Target, a VapC toxin family PIN domain ribonuclease: MTYGFDTGFFYRLLDNPDAEAHVREIWAEVLHGTATGVLSFLVCFELYRHGLRGSLPREQTETLVADLPKACRVTPVSSLARCERTARLAHGNGLSMADAFILEAALDHRAERIYTTDADMQRYEGDDLEIVLL

Starting nanobody, numbered sequentially along its chain: QVQLQESGGGLVQAGGSLRLSCAASGSIDSNYVLGWYRQAPGKQRELVAVIVDGRTYYADSVKGRFTISRDNAKNTVYLQMDSLRPEDTAVYYCNAINLFNISPHYWGQGTQVTVSS

Co-folded model of the target and the binder:
């Protein structure tokens, strides 16, 4: 199984992990290799900003984000073709720039699901992956 | 630092049971995902069972026969192995991964389980 993740998934993991048993279980699947994690580099950017702003524990957040490439496929914007696909996804589904990059990264890696805390992601209605609202 | 020590392996007849224990030293808390792996001769190490927050995952080959559990007071994780088969013969390893600092993987030395037909 291949899972896409947004920033909100990791925010819940880092902010109040004891209250987030479902999030911890999903993350454990990735850590043991029973699932593959995919995320946009924008997720890493947003998590670093949360740490710097103090809304998440800075040292723990920075440690996790630095290690994300070892556990996940962290996808940069690597071509104009991918940039155009992302723009079309944002426009066609009414998504923010960040949500569209997360969606494009998941689609490019043929993820079966995106785990998100953002109901706006459910505006994507394609049959090729499931949006799982946490 | 985390150190893991397995015990409880041995020789058992097919259909028998064993209980493996993994004692952890150092700081193990709820932020660690604990699991059991095994490696048969000439094969790659494979996941057997995982426990996080009291929730469990099992490889299909052991589902319904093996049970993982954790005693937080003793910092010990267990693998109850029932209805053992010759193909369960392997070295069994305890593993720990921190949810937030995932680079260090902690492994025990392993305990041999041999299932005779």
């Amino acid at each position: 199984m291949t899972y896409g993740f947004d920033t909100g998934f990791f925010y819940r993991l880092l902010d109040n992990p004891d209250a987030e048993a479902h999030v911890r279980e999903i993350w454990a699947e990735v850590l043991h290799g029973t699932a593959t994690g995919v995320l946009s580099f924008l997720v890493c950017f947003e998590l670093y900003r949360h740490g710097l702003r103090g809304s998440l524990p800075r040292e723990q957040t920075e440690t996790l984000v630095a290690d994300l490439p070892k556990a996940c496929r962290v996808t940069p914007v690597s071509s104009l073709a991918r940039c155009e696909r992302t723009a079309r996804l944002a426009h066609g589904n009414g998504l923010s720039m960040a949500d569209a990059f997360i969606l494009e990264a998941a689609l490019d890696h043929r993820a079966e699901r995106i785990y998100t805390t953002d109901a706006d992601m459910q505006r994507y209605e394609g049959d090729d992956l499931e949006i799982v609202l946490l | 630092q985390v150190q893991l020590q397995e015990s409880g392996g041995g020789l058992v007849q097919a259909g028998g049971s064993l209980r493996l224990s993994c004692a952890a030293s150092g700081s193990i808390d709820s932020n660690y995902v604990l699991g059991w792996y095994r490696q048969a001769p000439g094969k790659q190490r494979e996941l057997v069972a995982v426990i996080v927050d009291g929730r469990t995952y099992y490889a299909d080959s052991v589902k319904g026969r093996f049970t993982i559990s954790r005693d937080n007071a003793k910092n010990t994780v267990y693998l109850q192995m029932d209805s053992l088969r010759p193909e369960d013969t392997a070295v069994y390893y305890c593993n720990a991964i921190n949810l937030f600092n995932i680079s260090p993987h902690y492994w025990g030395q392993g305990t041999q389980v041999t299932v005779s037909s």

All structures here are computed, and every binding outcome is a prediction drawn from them, not a measurement.

## Variant 1

Is it correct that D53->E with F100->W outperforms the starting design?

Prediction: Incorrect; it underperforms by far. In CDR2, E53 keeps the salt bridge to target R24. In CDR3, W100 holds target L14 and Q60 but loses L13 and P17, and nearby I102 loses its backbone hydrogen bond to target D67. The larger ring may fit poorly.

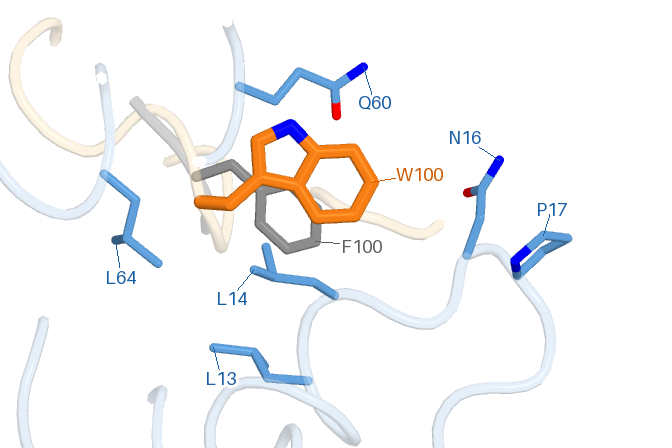
F100->W near target L13, L14, P17 and Q60, with the old side chain gray, the new orange and target residues blue. In every panel, a dashed line is a polar contact in that particular model; only those that persist from model to model count as bonds in the text.

## Variant 2

Is S30->Y with D53->Q better, worse or tied against the starting design?

Prediction: Far worse. In CDR1, Y30 loses the backbone hydrogen bond to target R24, while neutral Q53 rests against that arginine without a salt bridge. Weakening both links together probably contributes.

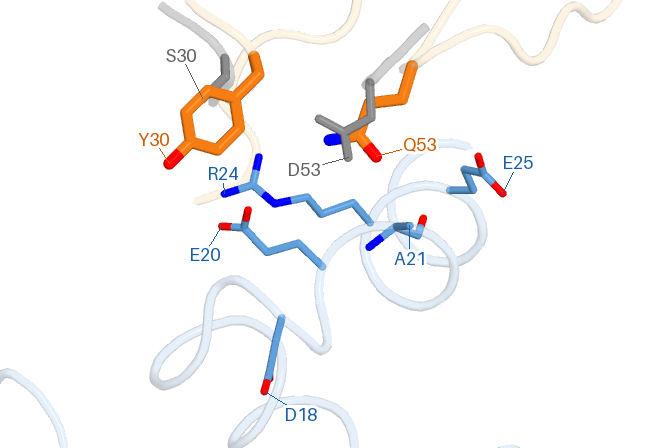
S30->Y and D53->Q near target A21, R24 and E25.

## Variant 3

True or false: S30->R with D53->N would outperform the starting design.

Prediction: False, it would underperform. R30 keeps the backbone bond and gains a salt bridge to target D18, but brings positive charge close to target R24. N53 gives up its salt bridge to R24. These costs may outweigh the new pairing.

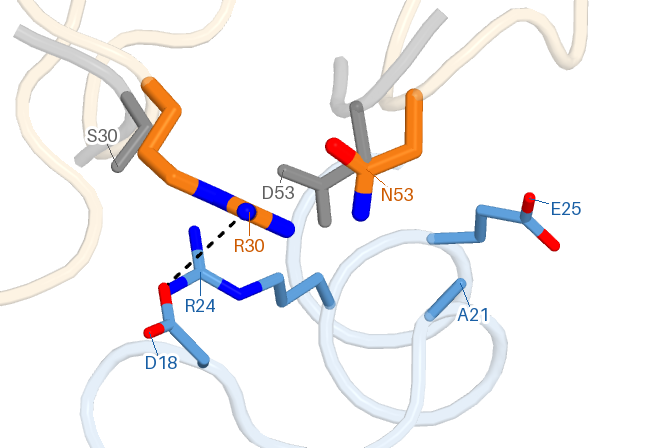
S30->R and D53->N near target D18 and R24.

## Variant 4

Does Y57->N with F100->M outperform the starting design?

Prediction: No; performance is on par. In CDR2, the smaller N57 leaves target T34. M100 loses target L14 but keeps L13, P17 and Q60, suggesting that a flexible hydrophobic chain can stand in for the ring.

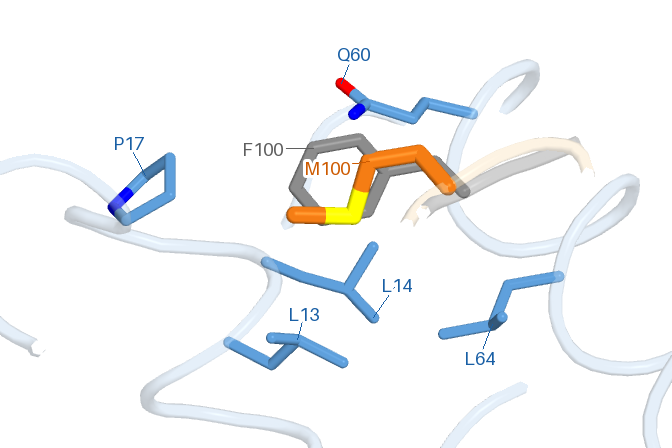
F100->M near target L13, L14, P17 and Q60.

## Variant 5

How does V33->T with I97->F compare with the starting design: better, worse or tied?

Prediction: Far worse. In CDR1, T33 still lies against target A28 and H32 and adds a hydrogen bond to H32. In CDR3, F97 keeps target L31 and also reaches H32. The added contacts do not explain the drop.

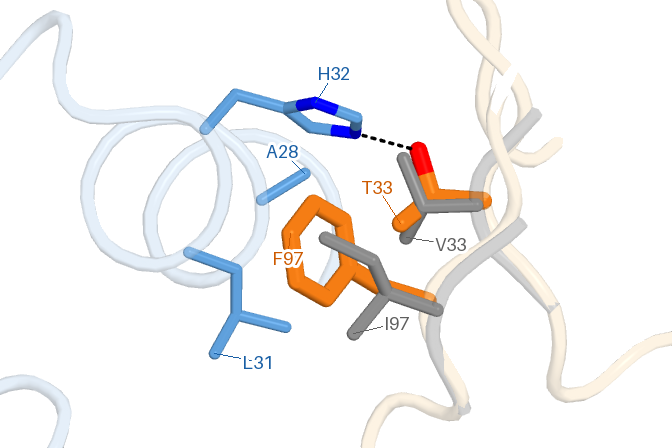
V33->T and I97->F near target A28, L31 and H32.

## Variant 6

True or false: V33->S with I97->N would beat the starting design.

Prediction: False, it would fall far behind. S33 hydrogen-bonds to target H32 but no longer nestles against it or A28, and N97 only grazes target L31. Polar replacements probably leave this hydrophobic stretch of helix poorly covered.

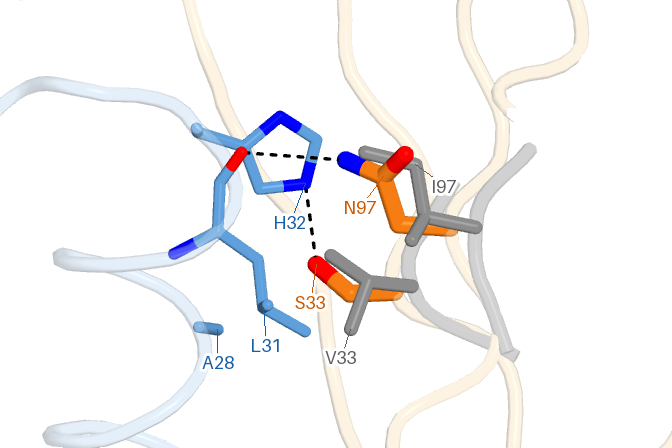
V33->S and I97->N near target A28, L31 and H32.

## Variant 7

Is it correct that N31->Q with R55->H outperforms the starting design?

Prediction: Incorrect; it underperforms. In CDR1, Q31 and its neighbor S30 both lose their hydrogen bonds to target R24. In CDR2, H55 replaces the salt bridge to target E25 with a hydrogen bond, probably a weaker attraction.

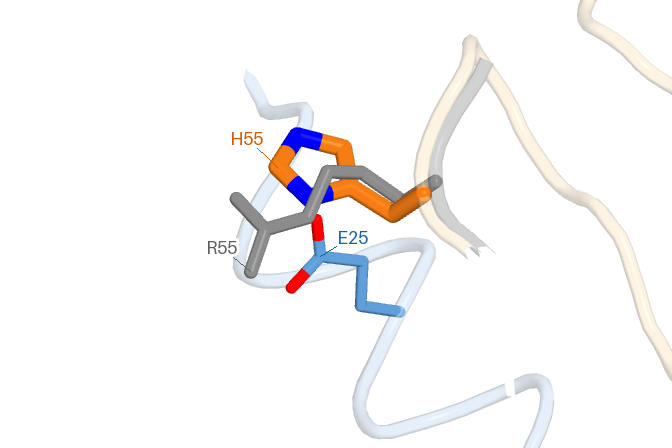
R55->H beside target E25.

## Variant 8

Better, worse or tied: where does I97->L with F100->Y stand against the starting design?

Prediction: Worse. L97 keeps target L31 and adds H32. Y100 leaves target P17, keeps L13, L14 and Q60, and hydrogen-bonds to R24 and the L13 backbone. These mostly added contacts leave the decline unexplained.

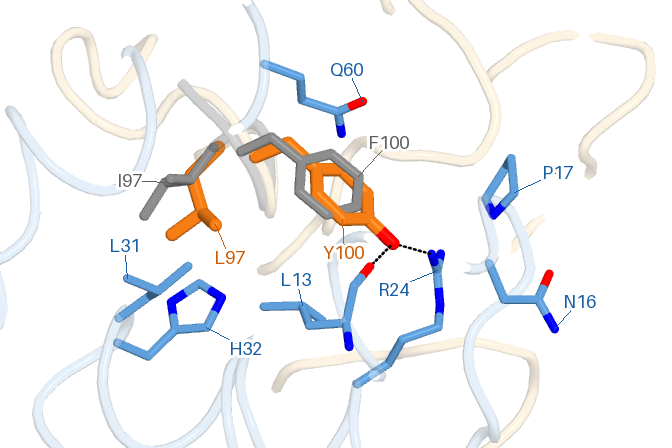
I97->L and F100->Y near target L13, R24, L31 and H32.

## Variant 9

True or false: N31->L with I102->A would outperform the starting design.

Prediction: False, it would badly underperform. The binder's new L31 touches target P17 but cannot replace the hydrogen bond to R24. In CDR3, A102 retains target L31 and its backbone bond to D67 but stops packing against D67 and A71. Alanine may be too short here.

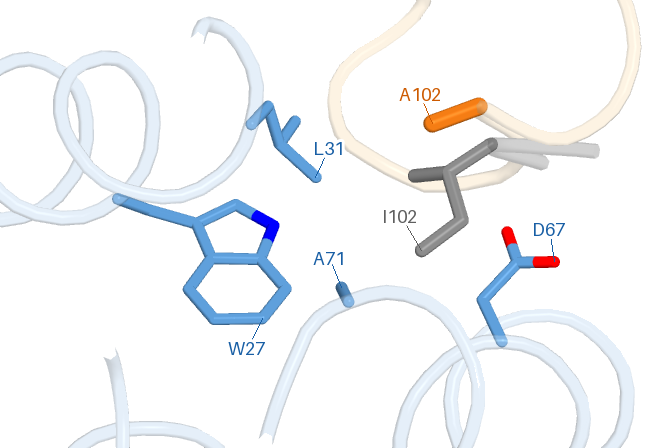
I102->A near target L31, D67 and A71.

## Variant 10

Does N31->H with S103->G outperform the starting design?

Prediction: No; it does far worse. H31 and S30 lose their hydrogen bonds to target R24, while G103 in CDR3 loses serine's bonds to target D67 and K70. Glycine may also loosen the loop, though either edit could be responsible.

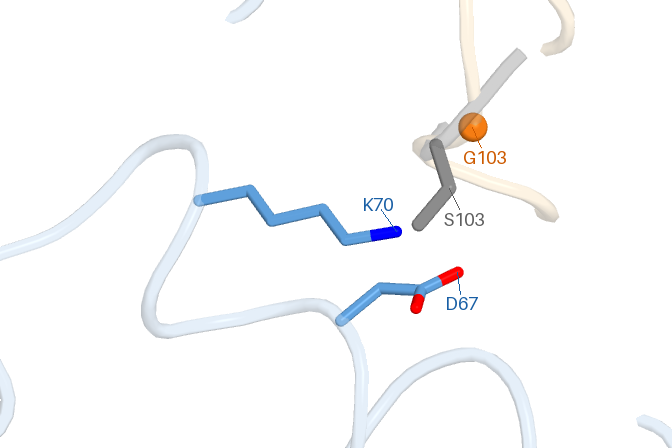
S103->G near target D67 and K70.

## Variant 11

Is L99->Q with F100->V better, worse or tied against the starting design?

Prediction: Worse. In CDR3, Q99 preserves leucine's contacts with target R24 and W27, reaches L31 and hydrogen-bonds to the R24 backbone. The shorter V100 loses target P17, and binder N31 and I102 lose hydrogen bonds. Reduced hydrophobic bulk may be the cost.

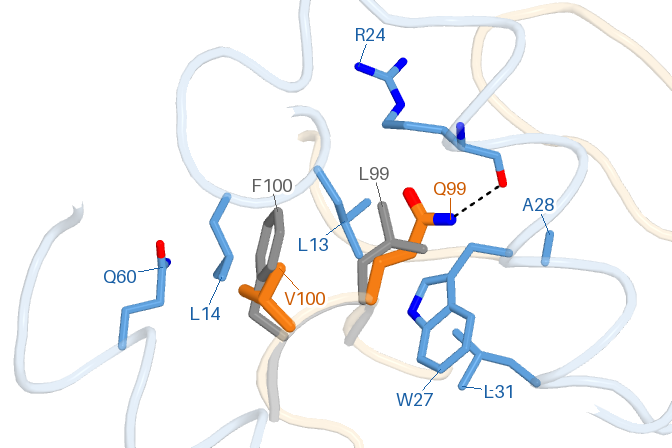
L99->Q and F100->V near target L13, L14, R24 and W27.

## Variant 12

True or false: D53->W with S103->Y would beat the starting design.

Prediction: False, the two would tie. W53 loses the salt bridge to target R24 and finds no lasting partner. Y103 trades hydrogen bonds for packing against target D67, K70 and A71. That packing may compensate; either way, the salt bridge appears dispensable in this pairing.

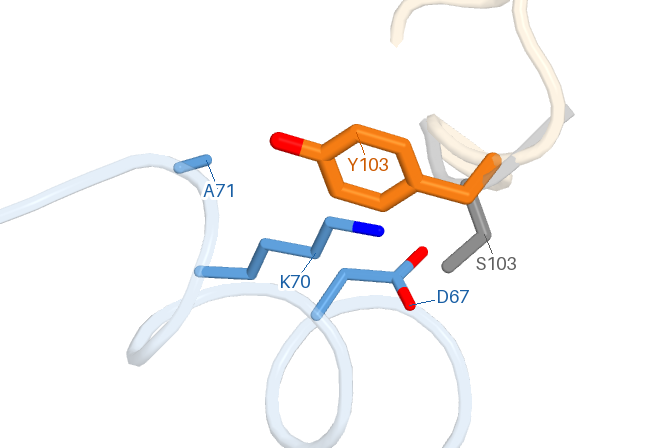
S103->Y near target D67, K70 and A71.

## Variant 13

Is it correct that D53->F with L99->E outperforms the starting design?

Prediction: Incorrect; it underperforms. F53 lies against target A21 and R24, while E99 takes over the salt bridge to R24 and binder N31 loses its hydrogen bond there. Placing a charge against target W27, where leucine sat, may be unfavorable.

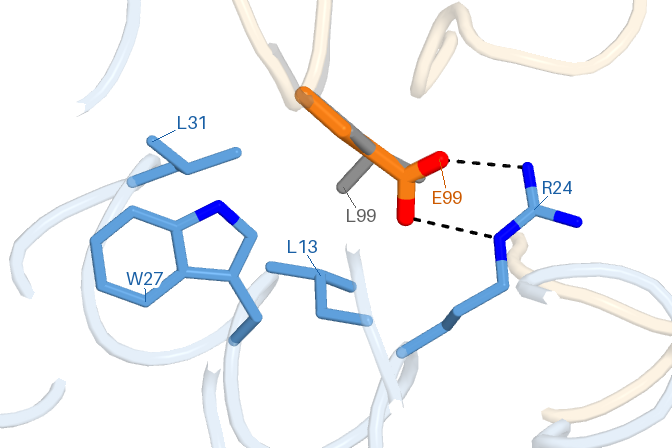
L99->E near target R24 and W27.

## Variant 14

How does S30->L with L99->S compare with the starting design: better, worse or tied?

Prediction: Far worse. L30 touches target R24, but both it and binder N31 lack the earlier hydrogen bonds. S99 keeps the backbone bond to target W27 yet loses leucine's packing on R24 and W27, probably leaving a gap.

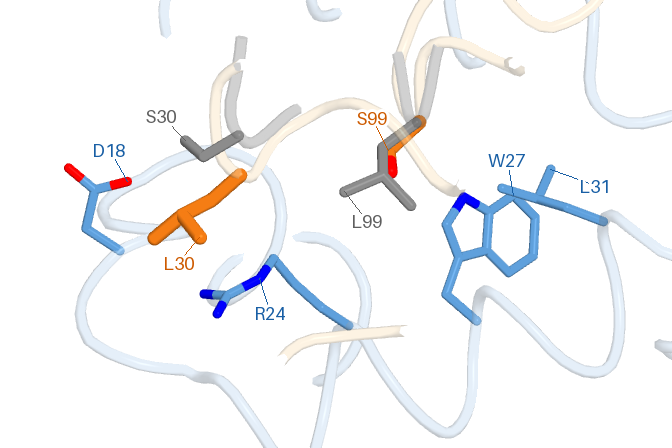
S30->L and L99->S near target R24 and W27.

## Variant 15

True or false: V50->T with Y57->H would outperform the starting design.

Prediction: True, it would outperform it. In CDR2, T50 still meets target H32 and H57 still meets T34. More polar side chains may suit these polar partners, but the similar contacts do not explain the gain. Both edits carry forward into the best design so far.

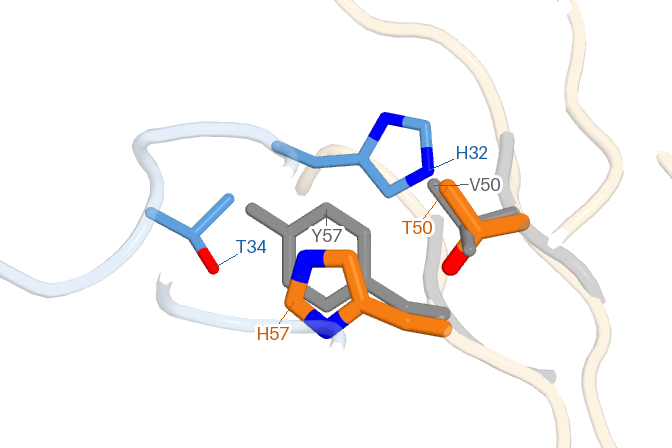
V50->T and Y57->H near target H32 and T34.

## Variant 16

Does adding F100->V with N101->E improve on the best design so far?

Prediction: No; it underperforms. V100 loses target L13 and P17, while E101 in CDR3 touches target T63 as asparagine did. Binder S103 loses its bonds to target D67. Valine again seems too small, and the new charge finds no salt bridge.

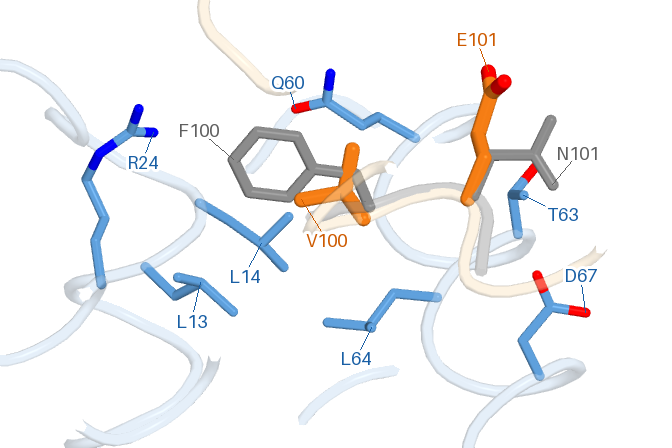
F100->V and N101->E near target L13, L14, Q60 and T63.

## Variant 17

Is V33->I with H105->E better, worse or tied against the best design so far?

Prediction: Far worse. I33 adds target L31 to A28 and H32, but binder L47 and I97 lose touch with H32, possibly through crowding. Position 105 in CDR3 has no lasting target contact before or after, though an indirect effect remains possible.

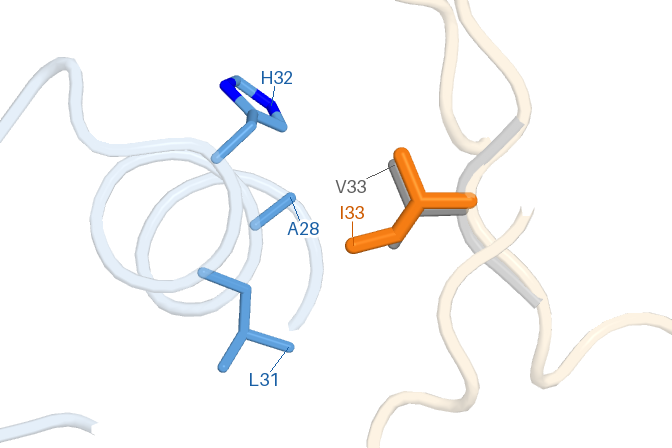
V33->I near target A28, L31 and H32.

## Variant 18

True or false: F100->Y with S103->A would outperform the best design so far.

Prediction: True, it would outperform it, and both edits are kept. Y100 leaves target P17 but holds L13, L14 and Q60, and its hydroxyl allows hydrogen bonds to R24 and the L13 backbone. A103 gives up serine's bonds to target D67 and K70, while binder I102 gains target W27 and L64. Y100 made the same bonds in variant 8, which fared worse, so its value may depend on the accompanying edits.

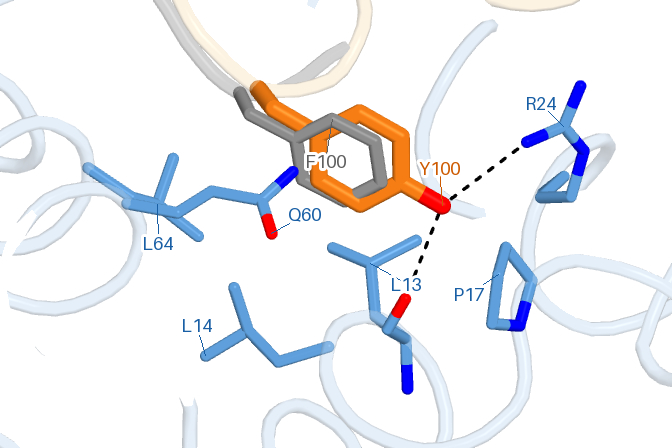
F100->Y near target L13, L14, R24 and Q60.

## What the predictions favor

The best design overall carries V50->T, Y57->H, F100->Y and S103->A. It is predicted to bind far better than the start, with a confidently modelled interface.

Final sequence: QVQLQESGGGLVQAGGSLRLSCAASGSIDSNYVLGWYRQAPGKQRELVATIVDGRTHYADSVKGRFTISRDNAKNTVYLQMDSLRPEDTAVYYCNAINLYNIAPHYWGQGTQVTVSS

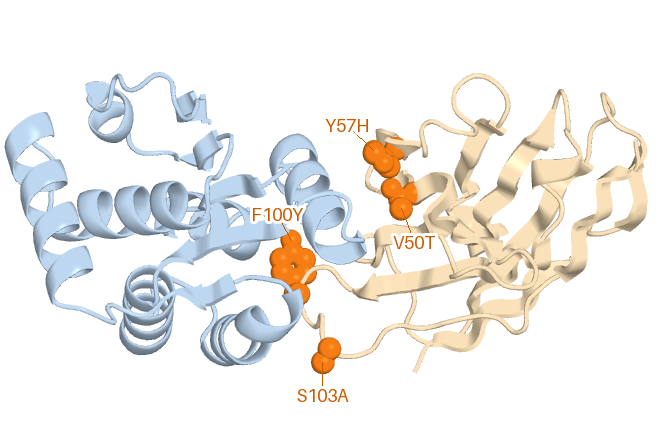
The final complex, with the target pale blue, the binder pale orange and side chains differing from the start as orange spheres.

Because edits came in pairs, preferences at single positions are inferences. The predictions favor a hydrophobic core of binder V33, I97, L99 and I102 over the target helix carrying W27, A28, L31 and H32. Every variant that altered one of these four fared worse, even when it added contacts.

Polar partners surround that core. Binder S30 and N31 hydrogen-bond to target R24, D53 pairs with its charge, and R55 pairs with target E25. All are best retained, although losing D53 was tolerated alongside Y103. Framework Y37 and the small, polar T50 meet target H32, with H57 against target T34.

At binder position 100, the predictions favor a sizable, mostly hydrophobic side chain against target L13, L14 and Q60: tyrosine in the final combination, with phenylalanine or methionine also workable. Position 103 can do without serine's hydrogen bonds, accepting alanine or tyrosine in the pairings tried. The changes to avoid are tryptophan or valine at 100, glycine at 103, replacements at 30 and 31, and resizing the hydrophobic core or making it polar.